Scientist: The target is a PfkB family carbohydrate kinase from Microbacterium. No binder here has been made or tested, so all structures and binding effects are predictions.

Target sequence: MIVTVTPNPALDLTWHVASLTVGHTHRADAGQARAGGKGLNVARVAHAQGADVLAVTTTGGATGEEFAAELASSRVPHVLVPVEASTRRSVALVDEALGDTTVVNERGVAPSDAEWQTLRDAVARALAAGAPGAPAPGAPAAGDERGADTPDVGRIPRERPTSGVSAPGAYRPGIRHPAPDPALSLI

Starting binder: MKKKKFSLAALLEIIELAGQSPSDGDILETSKGNFVLVDSPEDVEAIKKMIESLEKSDSSIKHYKL

The predicted pose of the binder on its target:
Amino acid sequence: MIVTVTPNPALDLTWHVASLTVGHTHRADAGQARAGGKGLNVARVAHAQGADVLAVTTTGGATGEEFAAELASSRVPHVLVPVEASTRRSVALVDEALGDTTVVNERGVAPSDAEWQTLRDAVARALAAGAPGAPAPGAPAAGDERGADTPDVGRIPRERPTSGVSAPGAYRPGIRHPAPDPALSLI
Amino acid sequence: MKKKKFSLAALLEIIELAGQSPSDGDILETSKGNFVLVDSPEDVEAIKKMIESLEKSDSSIKHYKL
């Protein structure tokens, strides 16, 4: 059994823009929202590979409601510990022209000691239930359709399209673009 | 049928496929061969102590710092 513990998850919000220009207003199609965090990403892949996995994480506030709904639709086995603080957001802006992604992560709020204890208790119960000879977790009414006919969500992260232009960090000698750049001091 | 236990190597492959880095001591293996992945290295010791208490200290918890 694999148990993943994600005490500070994020609602991962992604927009694609044609070209990202700092300080400008952009127009984009509807973005995507996903329940995010290292342990959740691992749990999704583990579940898709047929591993016995349980994701233990938190949810709070209005963003936590959207987080919980997305996580439920993913059919990844999980436990949600209610917390006072709203679930933090992570914003990704995919620049299609450069093939780069800019990310803003909210820091979030750490669980209280009581919330931490609830989270640890959920992990302890998961490990006890997954012990050899232990009964399976209570039979869910199983909104899980087994996913046999659904695509595997373990897709390789999208590679950025090959653009002709390197990111603004090109001051480093090892970072360059093949196309000649007029040596703009502002990159 | 065959209930193959997941190995550390299998878990590391899953982490790589998820686009994550296997880093900073965030994997615990229980004495019963269960794995606990902790998202934050600062929380690993608290979770390890909880597992040690649950297993009555007769068991060794393996901590992988990869």
């Amino acid at each position: 059994m694999i148990v993943t513990v994600t005490p500070n998850p994020a609602l991962d919000l992604t927009w694609h823009v044609a070209s990202l220009t700092v300080g400008h207003t952009h127009r984009a199609d509807a973005g995507q929202a996903r329940a995010g965090g290292k342990g959740l990403n691992v749990a999704r892949v583990a579940h898709a590979q047929g591993a016995d996995v349980l994701a233990v994480t938190t949810t709070g506030g209005a963003t936590g409601e959207e987080f919980a709904a997305e996580l439920a639709s993913s059919r990844v086995p999980h436990v949600l510990v209610p917390v006072e603080a709203s679930t933090r957001r992570s914003v990704a802006l995919v620049d299609e022209a450069l093939g780069d992604t800019t990310v803003v992560n909210e820091r979030g709020v750490a669980p209280s000691d009581a919330e931490w204890q609830t989270l640890r208790d959920a992990v302890a119960r998961a490990l006890a239930a997954g012990a050899p000879g232990a009964p399976a977790p209570g039979a869910p009414a199983a909104g899980d359709e087994r996913g046999a006919d659904t695509p595997d969500v373990g897709r390789i992260p999208r590679e950025r399209p090959t653009s002709g232009v390197s990111a603004p960090g090109a001051y480093r000698p090892g970072i360059r673009h093949p196309a000649p750049d007029p040596a703009l001091s502002l990159i | 049928m065959k209930k193959k236990k997941f190995s550390l190597a299998a878990l590391l492959e899953i982490i790589e496929l998820a686009g994550q880095s296997p880093s900073d001591g965030d994997i615990l293996e229980t004495s019963k061969g269960n794995f606990v992945l902790v998202d934050s290295p600062e929380d690993v010791e608290a979770i390890k102590k909880m597992i040690e208490s649950l297993e009555k200290s007769d068991s060794s918890i393996k901590h992988y710092k990869l």

What happens with the binder mutations I14K, Q20R and S21N?

Colleague: Predicted binding is far weaker. In the binder's first helix, I14 lies against target V45 and A46, whereas lysine meets Q49 instead. The loop mutations lose Q20's contact and S21's backbone hydrogen bond with target K38, and the binder repositions. Adding positive charge near that lysine may hurt, but the three effects can't be separated.

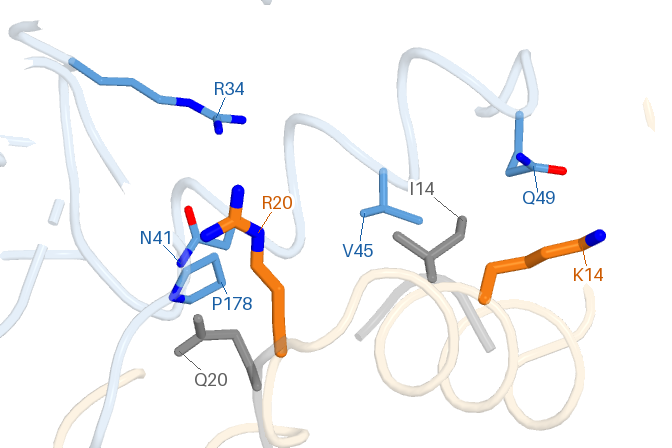
Q20R and I14K near target N41, V45 and Q49, with old side chains gray, new ones orange and target residues blue. Here and below, any dashes link polar atoms that lie close in one sampled model; the text goes by what most predictions agree on, which may be fewer bonds.

Scientist: What about S21A and T30V on the starting binder?

Colleague: That variant comes out behind in the prediction. A21 keeps the backbone hydrogen bond to target K38, and valine in the first strand touches target L127 as threonine does. The binder moves and its D39 loses a hydrogen bond to target T6, but the contacts offer no clear explanation.

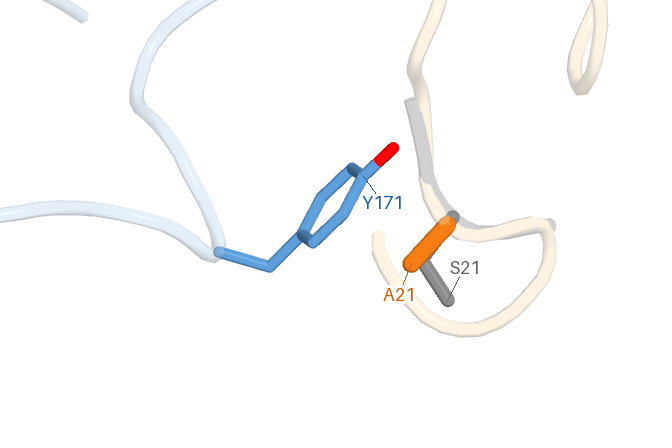
S21A with target Y171.

Scientist: And F6I with G25F?

Colleague: The predicted effect is strongly positive, and this becomes the current lead. Loop residue 6 trades target A51 for I2. In the first strand, glycine has no side chain to offer, while F25 rests against target K38, G39 and V42. Covering that largely nonpolar surface plausibly helps, though neither mutation appears alone. The gain comes despite binder D39 losing hydrogen bonds to target V5 and T6.

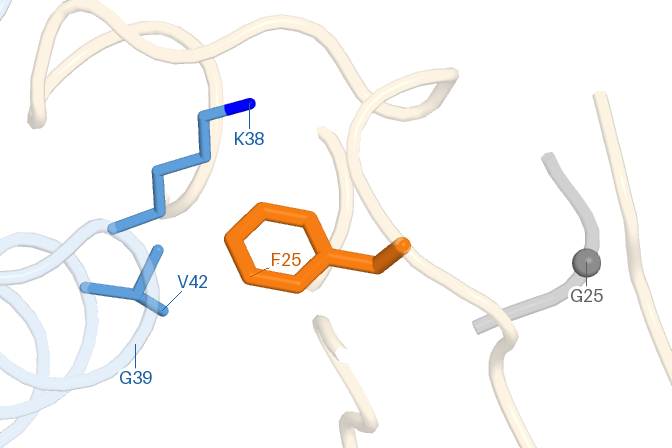
G25F with target K38, G39 and V42.

Scientist: How does the current lead respond to L11V, Q20E and V44P?

Colleague: The combination is computed to be favorable and takes over as the current lead. E20 keeps glutamine's contacts with target K38 and V42 and adds a hydrogen bond to N41, and its negative charge may suit the nearby lysine. V11 only grazes target I2, which leucine contacts more fully, and position 44 in the second helix stays off the target. The binder resettles, restoring its D39 backbone bond to target V5, so the credit could lie in several places.

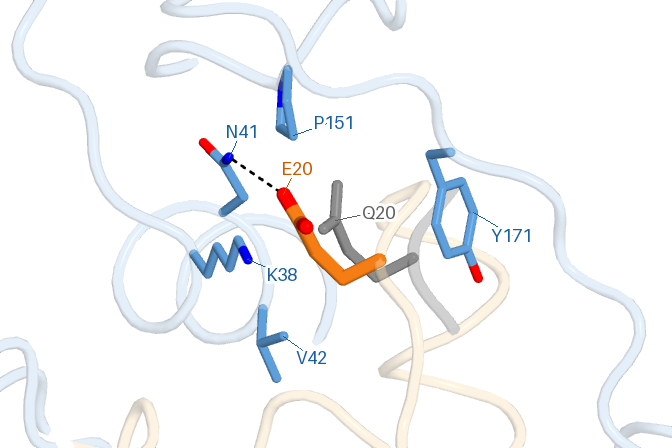
Q20E with target K38, N41 and V42.

Scientist: What do S7M, I15V and S53A do on that background?

Colleague: Predicted binding is essentially unchanged. The shorter V15 still reaches target V42, A53 touches target R120 as serine does, and loop position 7 has no lasting contact either way. Both contacting sites appear to accept a smaller side chain.

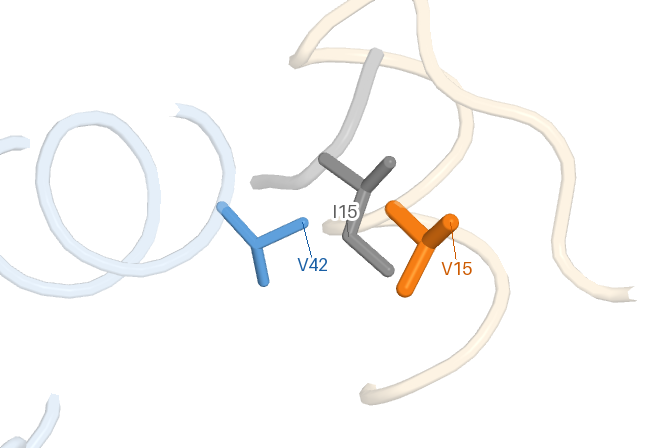
I15V with target V42.

Scientist: How about E16R and L37A?

Colleague: They come out level with the current lead in the prediction. Position 16 doesn't engage the target with either charge. In the second strand, alanine gives up leucine's contacts with target I2 and T4 but retains the backbone hydrogen bonds to V3 and V5. That suggests strand pairing matters more here than the side chain.

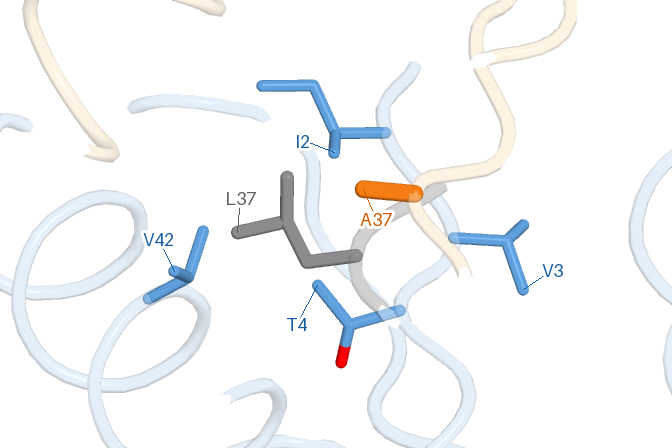
L37A with target I2, V3, T4 and V42.

Scientist: And E16K with N34D?

Colleague: The predicted effect is neutral. K16 makes no stable contact. In the second strand, D34 preserves asparagine's hydrogen bond to the target M1 backbone and its contact with L127, and also leans on M1. The similar shape may explain why the charge is tolerated.

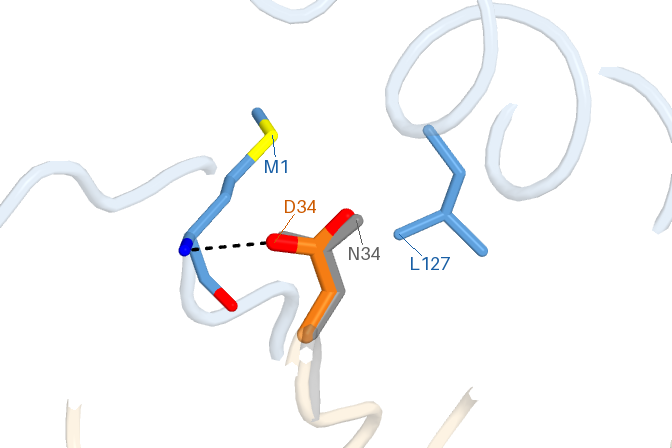
N34D with target M1 and L127.

Scientist: What if E16K is paired with N34F?

Colleague: Again, predicted binding hardly moves. K16 remains disengaged, while the ring of F34 loses the hydrogen bond and lies against target M1, L127 and G130. Either the added nonpolar contact compensates, or that bond contributes little.

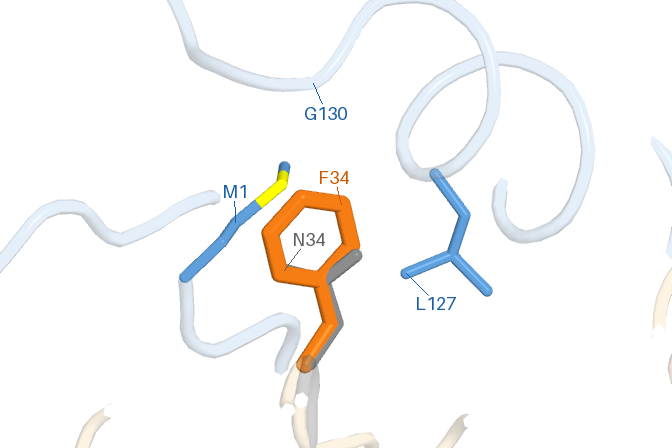
N34F with target M1, L127 and G130.

Scientist: What comes of I14S and E20I?

Colleague: The variant is computed to be on a par with the current lead. S14 leaves target V45 and A46 and hydrogen bonds to Q49. I20 retains target K38 but loses V42 and N41, including the hydrogen bond. So neither a hydrophobic residue at 14 nor an acid at 20 looks indispensable, although new contacts from binder I6 and V11 may offset the losses.

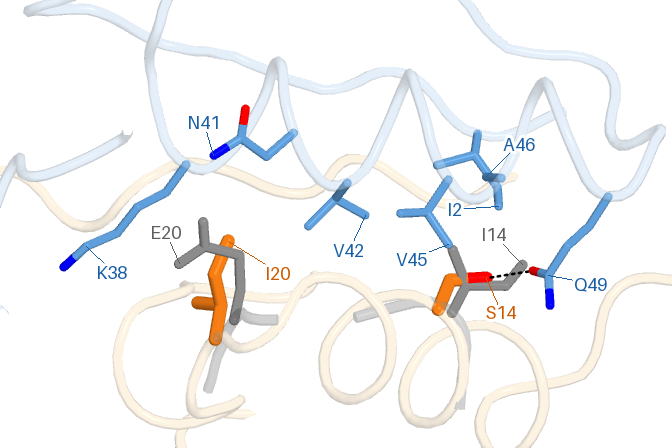
E20I and I14S with target K38, N41, V42, V45, A46 and Q49.

Scientist: And A9L, I15L and E16I, all in the first helix?

Colleague: There is no appreciable predicted change. Leucine meets target V42 just as isoleucine does, so position 15 seems flexible about aliphatic shape. Positions 9 and 16 gain hydrophobic bulk without finding a steady partner on the target.

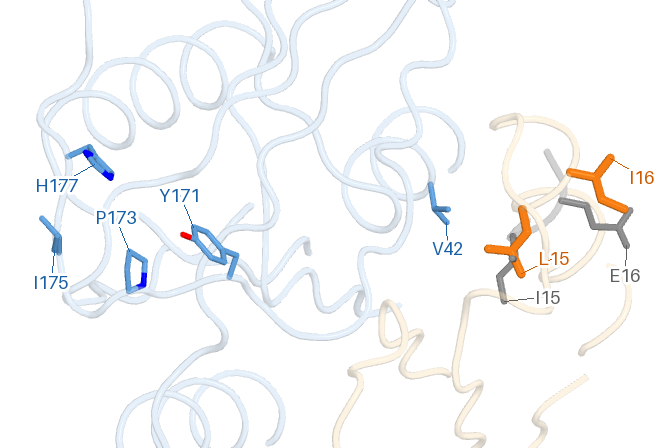
I15L and E16I with target V42, Y171 and H177.

Scientist: How do E13N and I14V fare?

Colleague: They finish about even in the prediction. Valine preserves the contacts with target V45 and A46, so isoleucine's extra carbon appears unnecessary. Residue 13 stays out of the interface, charged or not.

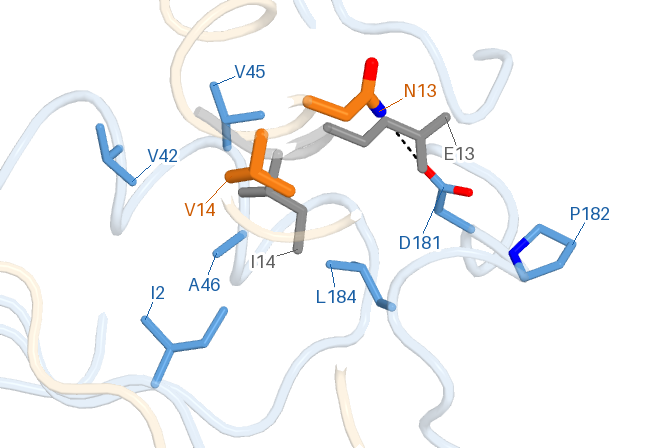
I14V and E13N with target V45, A46 and D181.

Scientist: What about V11M, D24Y and L37S?

Colleague: The net predicted effect is negligible. The longer M11 contacts target I2 more fully. Loop residue Y24 still touches target K38 but cannot form aspartate's salt bridge. S37 keeps the strand's backbone bonds while shedding side-chain contact with target I2 and T4. Gains and losses may be canceling.

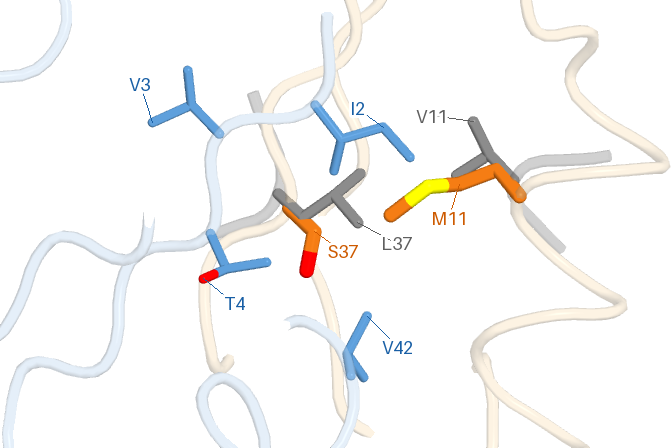
L37S and V11M with target I2, V3, T4 and V42.

Scientist: And L17F with D39A?

Colleague: Predicted binding stays about where it is. F17 takes leucine's place against target V45, swapping one nonpolar group for another. A39, in the second strand, lets go of target K38 but keeps the backbone bond to V5, which requires no particular side chain.

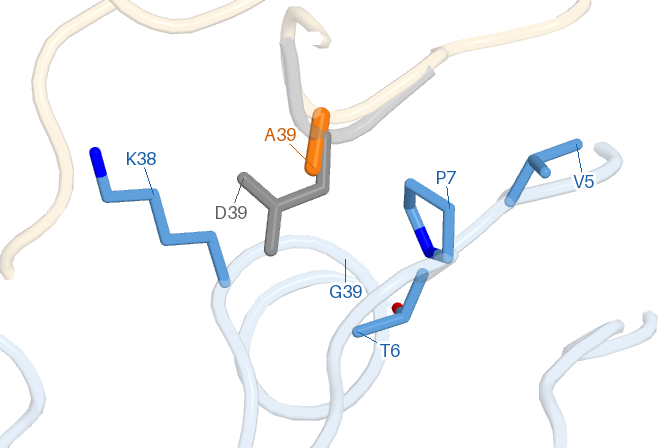
D39A with target V5, T6 and K38.

Scientist: What happens with S21W, L37W and K49D?

Colleague: This variant is computed to be unfavorable, so the current lead stands. W21 brushes target R160, where serine makes no contact. W37 keeps leucine's interactions and adds target V42, while D49 in the second helix touches target R120 as lysine does. The binder shifts, and its F25 loses target G39. Tryptophan's bulk might disturb the fit, but the contacts don't single out a cause.

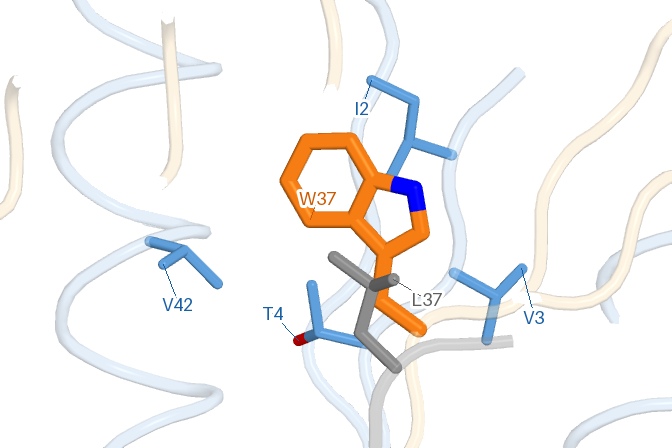
L37W with target I2, V3, T4 and V42.

Scientist: How about E16M, G19N and S21Y?

Colleague: The prediction shows no real difference. M16 finds no partner. In the loop, two previously uninvolved positions reach the target's C-terminal region, with N19 skimming R172 and Y21 resting on H177. These peripheral contacts seem to add little.

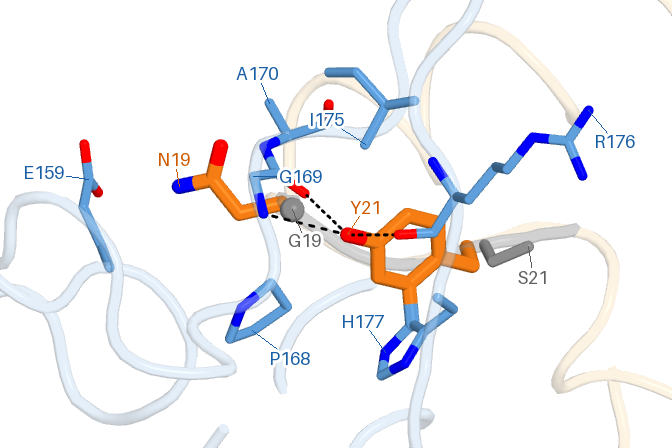
G19N and S21Y with target I175, R176 and H177.

Scientist: And E13D, A18S and F25I?

Colleague: The computed result is close to the current lead's. D13 stays clear of the target, and the small S18 fits against target N41, V42 and V45 as alanine does. I25 loses target G39 and V42 and only just reaches K38. That cautions against crediting the earlier large gain to the phenylalanine ring alone.

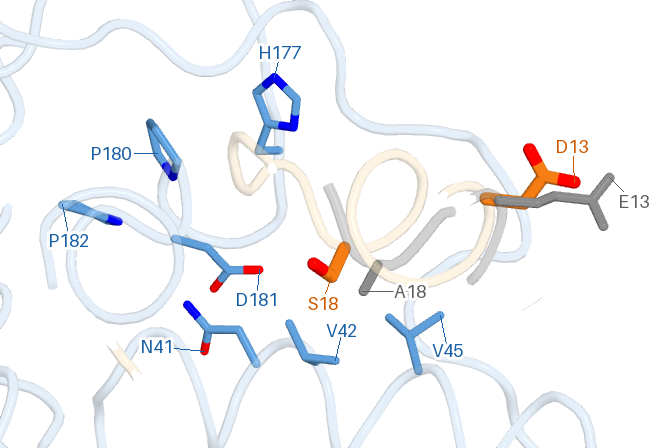
A18S and E13D with target N41, V42, V45 and D181.

Scientist: What do E13Y, E16W and D39A give?

Colleague: Predicted binding is much the same. Neither aromatic residue on the first helix settles onto the target. A39 again loses target K38 while holding the backbone bond to V5, further suggesting that this aspartate is dispensable.

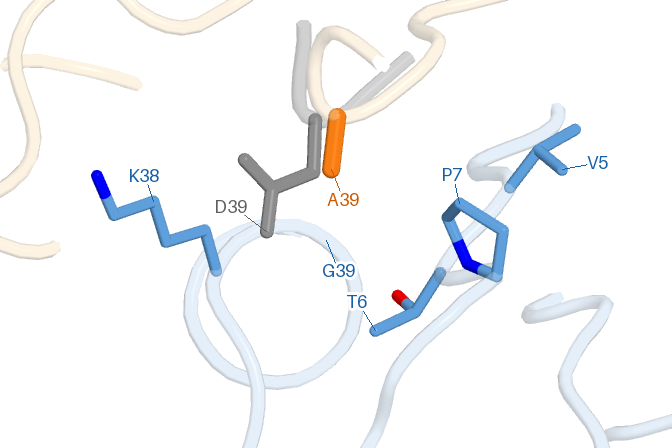
D39A with target V5, T6 and K38.

Scientist: Which design is best overall?

Colleague: The one carrying F6I, L11V, Q20E, G25F and V44P. Its interface is modelled with confidence, and its predicted binding is far stronger than the starting binder's.

Final binder: MKKKKISLAAVLEIIELAGESPSDFDILETSKGNFVLVDSPEDPEAIKKMIESLEKSDSSIKHYKL

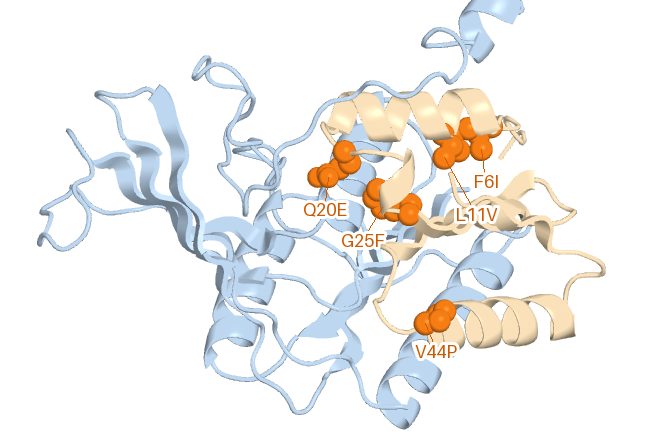
The final complex, with the target pale blue, the binder pale orange and side chains that differ from the start as orange spheres.

Scientist: So what does this target want from a binder?

Colleague: The predictions favor a strand, binder residues 35 to 39, that pairs through its backbone with target M1, V3 and V5. Side chains there have latitude: leucine, alanine or serine at 37, and aspartate or alanine at 39. Alongside it, they favor a helix covering target V42, V45 and A46, with an aliphatic residue at 15, a nonpolar one at 17 and a small one at 18. Position 14 accepts isoleucine, valine or even serine. Binder V36 and M50 supply nonpolar contact with target V123, and the second helix also meets W116 and R120.

The largest predicted gain comes with isoleucine at 6, against target I2, together with phenylalanine at 25. Around target K38, acidic or neutral residues at 20 and 24 do well, though E20, D24 and F25 each appear replaceable. Changes at 13 and 16 offer little. The combinations to avoid are K14 with R20 and N21, A21 with V30, and W21 with W37 and D49, bearing in mind that no single mutation is isolated as the cause of those predicted losses.